User: The target is the acyl carrier protein from Paenibacillus.

Target sequence: MEITVESRMREIFKSYSVVMSEEELDTPLDELWGVDSITHVQILTTIAQEYNFKITDEDFLFSDLTTFNNIVVFVKQKSA

Starting antibody Fv, with heavy (HC) and light (LC) chains each numbered sequentially: VH: EVKLHQSGAELVNPGASVKISCKAPGYLFAFISIEWVKQRPGHGLEWIGEINPLSGRTNYNEKFKDKATFTADTSSNTAYMQLSSLTSDDSAVYYCAKHFMDYWGQGTTVTVSS VL: DIELTQSPSSMYASLGERVTITCKASQDIENLLNWFQQKPGKSPKTLIYHAAYLFDGVPSRFSGSGSGQDYSLIISSLEFEDMGIYYCLQSFNLIDTFGGGTKLELK

Predicted structure:
Amino acid sequence: MEITVESRMREIFKSYSVVMSEEELDTPLDELWGVDSITHVQILTTIAQEYNFKITDEDFLFSDLTTFNNIVVFVKQKSA
Amino acid sequence: EVKLHQSGAELVNPGASVKISCKAPGYLFAFISIEWVKQRPGHGLEWIGEINPLSGRTNYNEKFKDKATFTADTSSNTAYMQLSSLTSDDSAVYYCAKHFMDYWGQGTTVTVSS
Amino acid sequence: DIELTQSPSSMYASLGERVTITCKASQDIENLLNWFQQKPGKSPKTLIYHAAYLFDGVPSRFSGSGSGQDYSLIISSLEFEDMGIYYCLQSFNLIDTFGGGTKLELK
């Protein structure tokens, strides 16, 4: 089965009760309804498991993992 | 060939409860939600809700919030839906699904005797 | 809740005919609409996700289009095995909603 990274990511976020309009894809996650630091980590952990990679300390330091779109870019880079 | 496997048909009395299971062979933690869908004879599909098996988070359709309860057991890769206070309106085929993967259970027929 | 209105509720069509089934949402759902096929006595099968993306293994005669509130499923040349009921589903908010279904029968 082939689905886009964007589509799969929306599904992961929805499973954590987070839905976003197109205008919210660049909104920092801590400004979205229902996304606290625990939920943010759970989402990132689930994504890392889905795409079979690890999120390293360097990734947290040098990647902007605060918005949906930035996380999508990160996933595409890690999957390339 | 990887499919969701549901428990067998149920014939139950009004006012009782039933618990339907949905086993996901080869289920991965990355599959975030298991969805539940109702289909009455002569009616279309109704989305009941979903459960994230890892976190236990649920999203329920408001219509079913007092009818259905979802649980999951990650050690056995099995999701459950309990239907309570059964009436004839609850007689239906119930599916579990992960539709973005095209995983659908075979359906579980619940018949509430009159 | 976001309501989906499918049209037509049922139809007859001939082999080789182009078939169009529509799904209208009560609000803009930003292409977050899926299409399913259900044959008699079988579980639903996912055809299209997010308006236009065809699932692997689904014949290329199926396609999806639309945006905003208005979406369509298109079968370019109807085949015998395409008989069944077709449903749309929106996943724009936390609560998914199915359309009422469209029964497709061969003439």
């Amino acid at each position: 089965m082939e689905i886009t990274v964007e589509s799969r990511m929306r599904e992961i976020f929805k499973s954590y009760s987070v839905v976003m309009s197109e205008e919210e894809l660049d909104t920092p996650l801590d400004e979205l309804w229902g996304v606290d630091s625990i939920t943010h980590v759970q989402i990132l952990t689930t994504i890392a498991q889905e795409y079979n990679f690890k999120i390293t300390d360097e990734d947290f330091l040098f990647s902007d993992l605060t918005t949906f779109n930035n996380i999508v870019v990160f996933v595409k880079q890690k999957s390339a | 060939e990887v499919k969701l496997h549901q428990s067998g048909a149920e014939l139950v009395n009004p006012g009782a409860s039933v618990k339907i299971s949905c086993k996901a062979p080869g289920y991965l933690f990355a599959f975030i939600s298991i969805e539940w869908v109702k289909q009455r004879p002569g009616h279309g599909l109704e989305w009941i809700g979903e459960i994230n098996p890892l976190s236990g988070r649920t999203n329920y359709n408001e219509k079913f919030k007092d009818k259905a309860t979802f649980t999951a057991d990650t050690s056995s890769n099995t999701a459950y839906m309990q239907l309570s206070s059964l009436t004839s309106d609850d007689s239906a085929v119930y599916y579990c699904a992960k539709h973005f993967m095209d995983y659908w259970g075979q359906g579980t027929t619940v018949t509430v005797s009159s | 809740d976001i309501e989906l209105t499918q049209s037509p509720s049922s139809m007859y069509a001939s082999l080789g005919e182009r078939v169009t089934i529509t799904c209208k949402a009560s609000q803009d759902i930003e292409n977050l609409l899926n299409w399913f096929q259900q044959k008699p006595g079988k579980s639903p099968k996912t055809l299209i996700y997010h308006a236009a993306y065809l699932f692997d293994g689904v014949p290329s005669r199926f396609s999806g289009s639309g945006s905003g509130q208005d979406y369509s499923l298109i079968i370019s040349s109807l085949e015998f095995e395409d008989m069944g009921i077709y449903y749309c589903l929106q996943s724009f908010n936390l609560i998914d909603t199915f359309g009422g279904g469209t029964k497709l029968e061969l003439k």

Model: All structures and binding effects here are computational predictions, with no experimental measurements behind them.

User: True or false: the HC F100->H variant is predicted to bind less tightly than the starting design, our reference.

Model: True, far less tightly. In the reference, F100 of CDR-H3 rests against the target's helical E11, while the variant has no reliable placement on the target. Histidine is smaller and more polar, which suggests that this spot prefers a nonpolar ring.

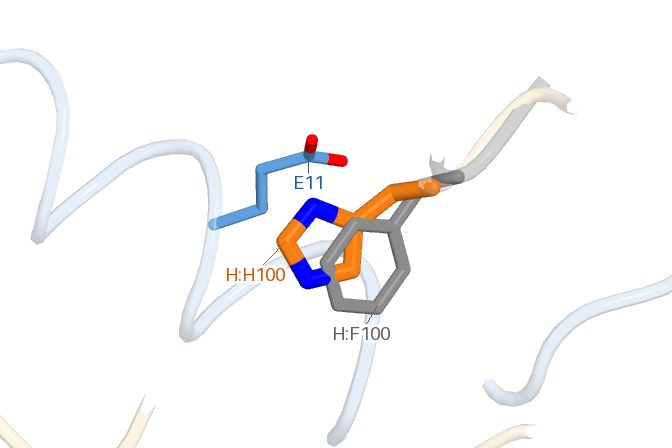
HC F100->H is overlaid on the reference pose near target E11, with the old side chain gray, the new one orange and target residues blue. Only one of the repeated predictions is pictured each time, with dashes for its possible hydrogen bonds; a bond that most other predictions lack is treated as absent in the text.

User: Relative to the reference, is the HC K98->F variant predicted to be a tighter or a looser binder?

Model: Looser. K98, at the base of CDR-H3, has no lasting contact with the target, so contacts don't explain why the variant's binding mode becomes uncertain. The lysine may help shape the loop.

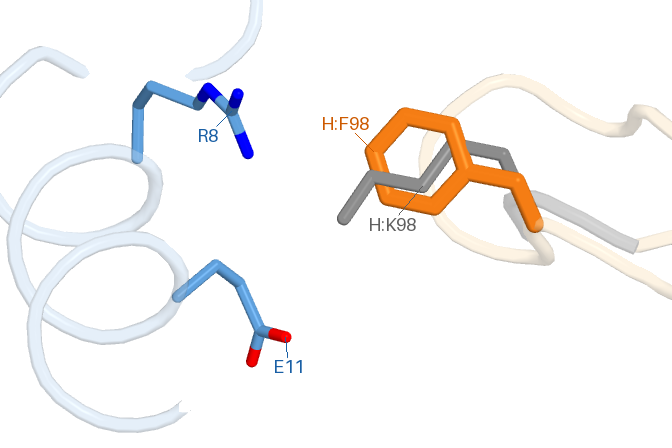
HC K98->F is shown with target R8 and E11.

User: Would LC L94->I be considered an affinity-maturing mutation?

Model: No, it erodes predicted affinity. L94 of CDR-L3 lies against S17 and V19 in a target loop, and its backbone hydrogen bonds to target K14. The variant cannot be placed with confidence. Isoleucine is similarly greasy but branches closer to the backbone, so shape probably matters here.

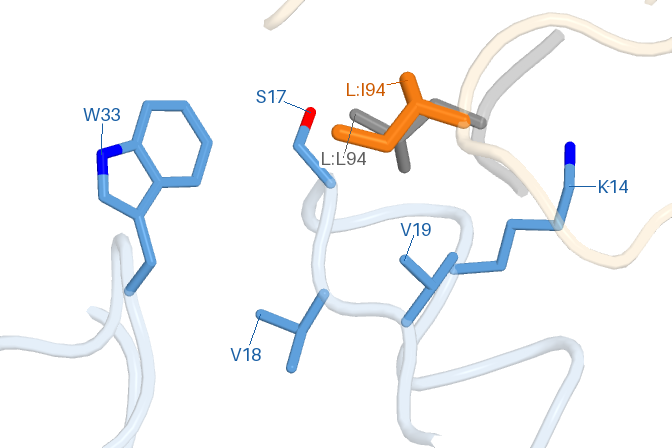
LC L94->I is shown with target K14, S17, V18 and V19.

User: What is the net effect on binding of HC N52->W together with LC L32->Y?

Model: A large predicted loss. N52 of CDR-H2 hydrogen bonds to both the side chain and backbone of target S15, and L32 of CDR-L1 leans on target R10. With the two aromatics, no dependable complex emerges. Tryptophan is unlikely to reproduce the small amide's bonds, and tyrosine may crowd R10, but their effects can't be separated.

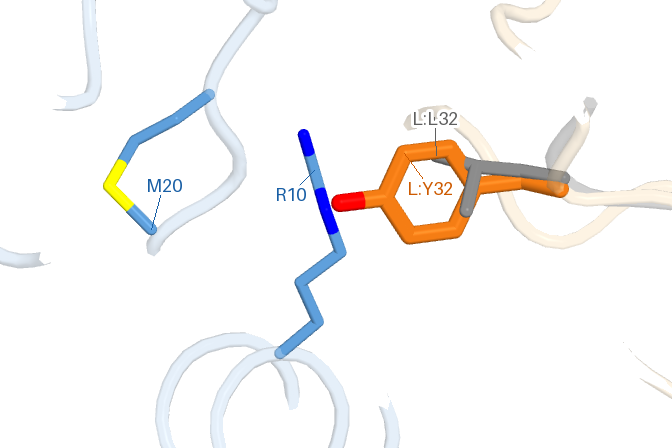
LC L32->Y is overlaid on the reference pose near target R10 and M20.

User: True or false: the variant with HC F31->N and HC R57->E is predicted to bind less tightly than the reference.

Model: True, by a wide margin. F31 of CDR-H1 only grazes the target's E50, whereas R57 of CDR-H2 lies along target Y16 and hydrogen bonds to T39. The variant's position is unresolved. Putting a shorter, negative side chain against this acidic protein is a plausible cause, though F31->N may contribute.

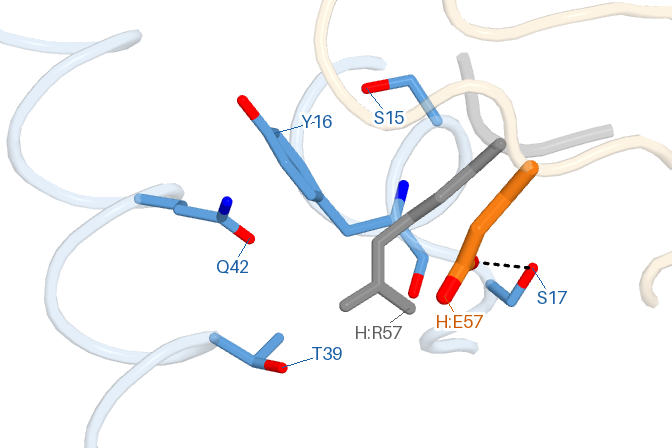
HC R57->E is shown with target S15, Y16, S17, T39 and Q42.

User: Does HC S33->T with HC F100->R give a tighter or a looser binder?

Model: A much looser one is predicted. S33 of CDR-H1 just brushes target S15, and F100 covers target E11. Arginine could in principle pair with E11, yet the variant finds no clear binding mode. That fits a preference for phenylalanine at 100, although the branched threonine could also be at fault.

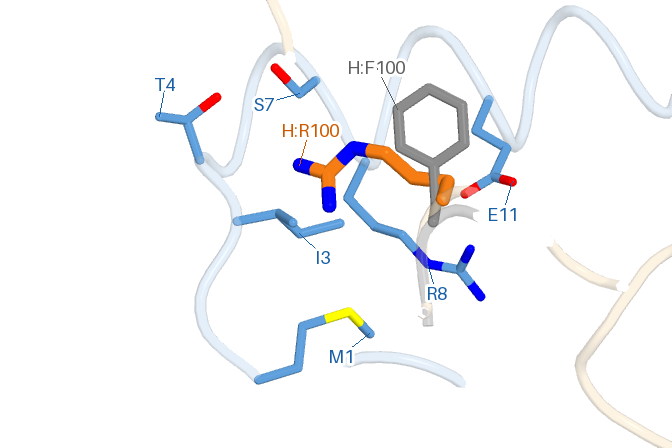
HC F100->R is overlaid on the reference pose near target S7, R8 and E11.

User: Would HC S33->D plus LC D56->E count as affinity maturation?

Model: No, predicted affinity drops sharply, and the modelled docking is unreliable. LC D56, in CDR-L2, sits close to the like-charged target E2, and glutamate keeps that mismatch. Aspartate at HC 33 brings a charge to the small serine's place beside target S15, where it may be hard to accommodate. Either could be responsible.

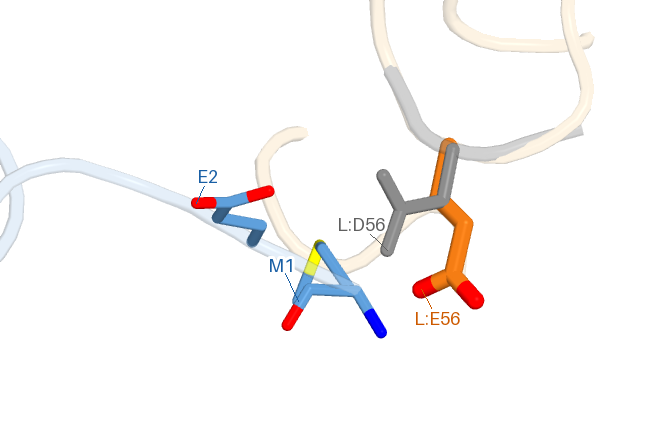
LC D56->E is overlaid on the reference pose near target M1 and E2.

User: What is the net effect on binding when the reference takes LC N93->D?

Model: A predicted net gain, so this variant becomes the reference. Before and after, this CDR-L3 residue makes only glancing contact with target K14 and V19, so no new contact at this position explains it. Aspartate keeps asparagine's shape, and its charge may be drawn to K14 from a distance.

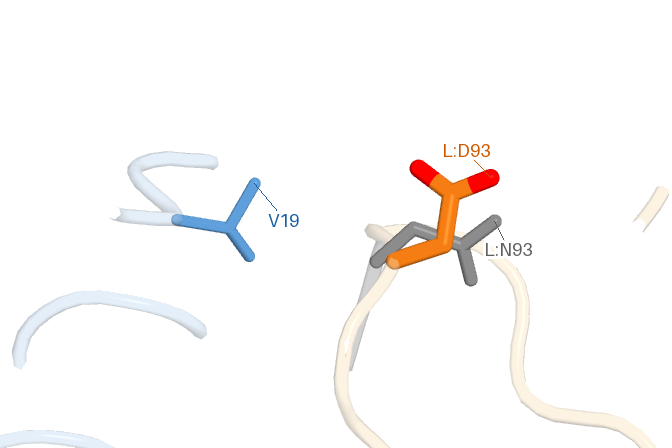
LC N93->D is shown with target V19.

User: True or false: the variant with LC Y49->N and LC D93->S is predicted to bind less tightly than the new reference.

Model: True, much less tightly. Y49, a framework residue, sits against target I3 and S7 and hydrogen bonds to the backbone of T4. Asparagine lacks that reach and ring surface, while serine removes the charge just added near target K14. The variant has no settled position, and both losses may matter.

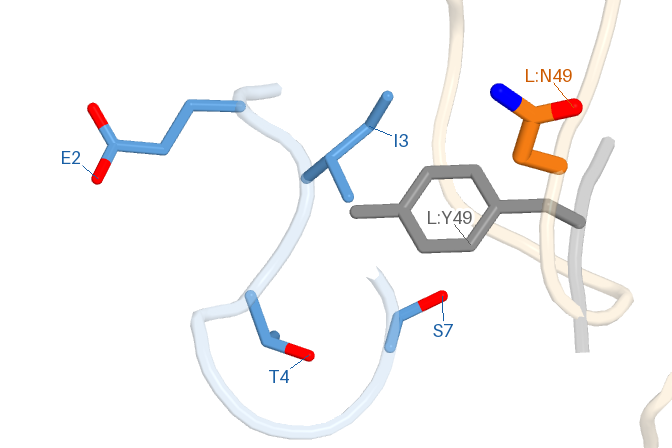
LC Y49->N is shown with target E2, I3, T4 and S7.

User: Is the variant with LC E30->D and LC H50->P tighter or looser than the reference?

Model: Far looser in the prediction, with no trustworthy arrangement of the complex. E30 of CDR-L1 contacts target S21 and E22 and hydrogen bonds to the E22 backbone, while H50 of CDR-L2 touches and hydrogen bonds to target S7. Aspartate may fall short, and proline cannot make histidine's side-chain bond and may distort the loop.

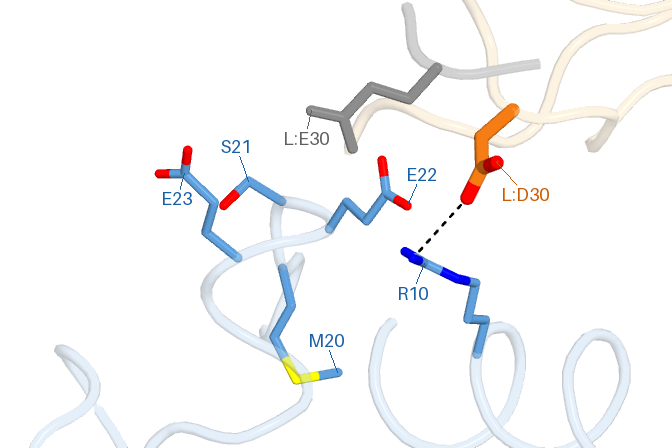
LC E30->D is shown with target R10, M20, S21, E22 and E23.

User: Would HC F31->Y with HC S33->L be considered affinity-maturing?

Model: No, computed affinity erodes badly. In the current reference, F31 rests on target Q49 and S33 skims target S15. The variant's docking is uncertain. Tyrosine adds only a hydroxyl, whereas leucine adds considerable bulk. Position 33 may be short of room, but it is never mutated alone.

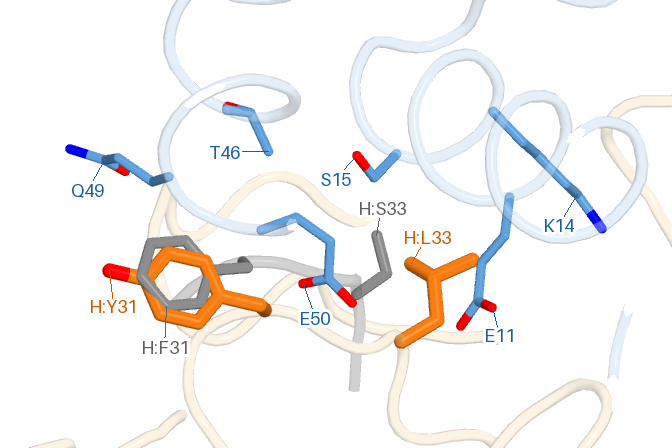
HC F31->Y and S33->L are shown with target K14, S15, Q49 and E50.

User: What is the net effect on binding of LC E30->S alone?

Model: A large net loss is predicted. Serine removes a negative charge near target E22, which might seem helpful, but the variant no longer settles convincingly on the target. Glutamate's reach to S21 and the E22 backbone apparently outweighs the repulsion, which also fits the result with aspartate.

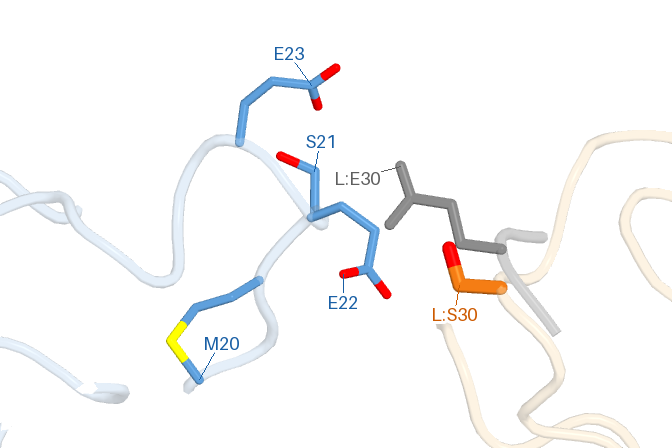
LC E30->S is shown with target M20, S21, E22 and E23.

User: True or false: the variant with HC F31->R and LC F55->K is predicted to bind less tightly than the reference.

Model: True, and the gap is large. HC F31 meets target Q49, and LC F55 of CDR-L2 meets target I3. With both rings replaced by flexible, charged chains, the binding mode is undefined. Positive charge on an acidic target seemingly doesn't make up for the lost packing, though neither mutation is isolated.

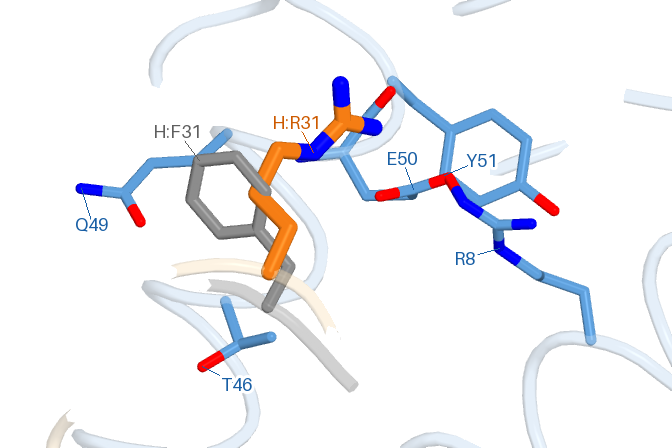
HC F31->R is overlaid on the reference pose near target T46, Q49, E50 and Y51.

User: Does HC R57->M with LC L94->H make a tighter or a looser binder?

Model: A far looser one, according to the prediction, which offers no firm placement. Methionine might still lie along target Y16, but it cannot replace arginine's hydrogen bond to T39. Histidine puts a polar ring where leucine fits against target S17 and V19. Both may hurt, in line with the earlier variants at these positions.

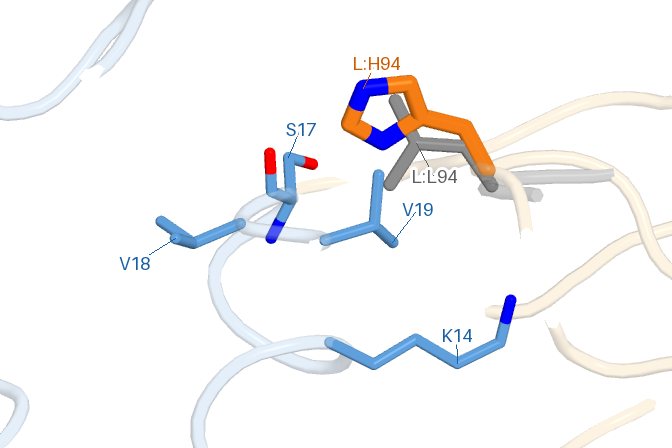
LC L94->H is shown with target K14, S17, V18 and V19.

User: Would HC E50->W with HC H99->D be considered affinity-maturing?

Model: Yes, predicted affinity matures, and both mutations join the reference. HC E50, in CDR-H2, forms a salt bridge with target K14; W50 instead lies against K14 and S15. In CDR-H3, H99 has no persistent contact, whereas D99 forms a salt bridge with target R8. Tryptophan plausibly covers the lysine's hydrocarbon stem while LC D96 still pairs with its charge, but neither mutation can be credited alone.

Other contacts shift too. Hydrogen bonds appear from HC R57 to the target Y16 backbone and from LC Y49 to the target E2 backbone, and the backbone bond to K14 passes from LC L94 to LC S91. HC N59 loses its bond to target S17, and LC F55 leaves target I3.

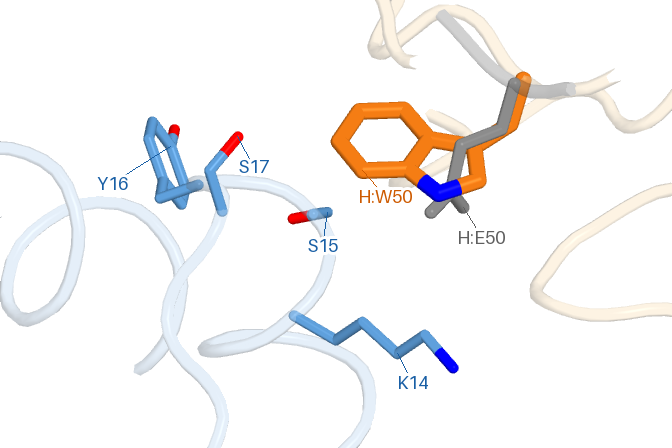
HC E50->W is shown with target K14, S15, Y16 and S17.

User: What is the net effect on binding of HC M101->Y together with LC S91->W?

Model: A net gain is predicted, and both are carried forward. In CDR-L3, W91 keeps serine's backbone hydrogen bond to target K14 and adds packing against R10 and E11, whose long stems can support a broad ring. HC 101, in CDR-H3, has no consistent target contact as either residue. That points toward W91, although an indirect role for Y101 remains possible. Meanwhile, the HC D99 backbone gains a hydrogen bond to target R8, HC I32 loses contact with target E11, and LC H50 stops packing against target S7.

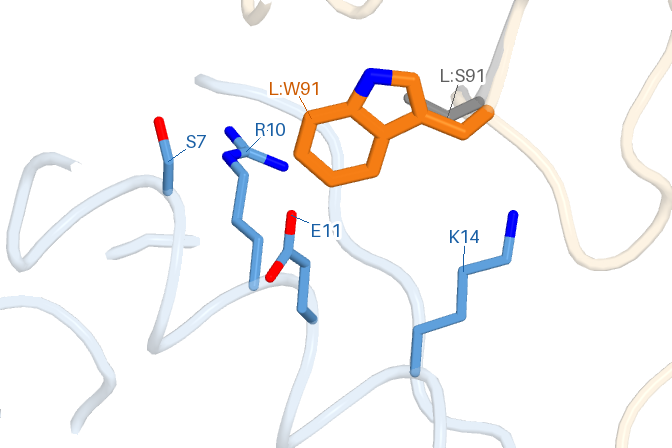
LC S91->W is shown with target S7, R10, E11 and K14.

User: Which design is best overall?

Model: This last variant, which is predicted to bind far better than the starting design and has a confidently modelled interface. It carries HC E50->W, H99->D and M101->Y, plus LC S91->W and N93->D.

Final sequences: VH: EVKLHQSGAELVNPGASVKISCKAPGYLFAFISIEWVKQRPGHGLEWIGWINPLSGRTNYNEKFKDKATFTADTSSNTAYMQLSSLTSDDSAVYYCAKDFYDYWGQGTTVTVSS VL: DIELTQSPSSMYASLGERVTITCKASQDIENLLNWFQQKPGKSPKTLIYHAAYLFDGVPSRFSGSGSGQDYSLIISSLEFEDMGIYYCLQWFDLIDTFGGGTKLELK

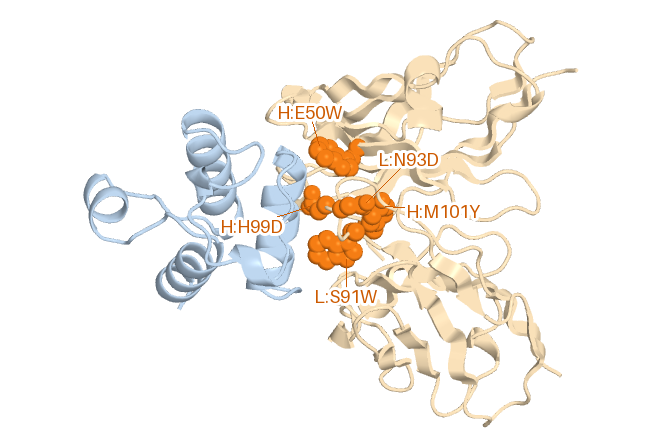
The final complex shows the target in pale blue and the binder in pale orange, with side chains that differ from the start as orange spheres.

User: What does this target want from a binder?

Model: The predictions favor aromatic cover over the target helix bearing R10, E11, K14 and S15, supplied by HC W50, HC F100 and LC W91. They also favor acidic residues near its positive charges. LC D96 pairs with K14, and the LC D93 backbone bonds to it. At R8, the final salt bridge comes from HC D102, despite nearby target E11, while HC D99 bonds through its backbone.

Around that center, the favored design has a small amide at HC 52 for target S15, arginine at HC 57 for Y16 and T39, and glutamate at LC 30 for S21 and E22. LC Y49 and H50 offer hydrogen-bonding rings to the stretch from I3 to S7, and LC L94 fits against S17 and V19.

The single mutations argue against histidine at HC 100, phenylalanine at HC 98, isoleucine at LC 94 and serine at LC 30. Paired mutations suggest, less firmly, avoiding larger residues at HC 33 and 52, and keeping HC F31, HC R57 and LC Y49.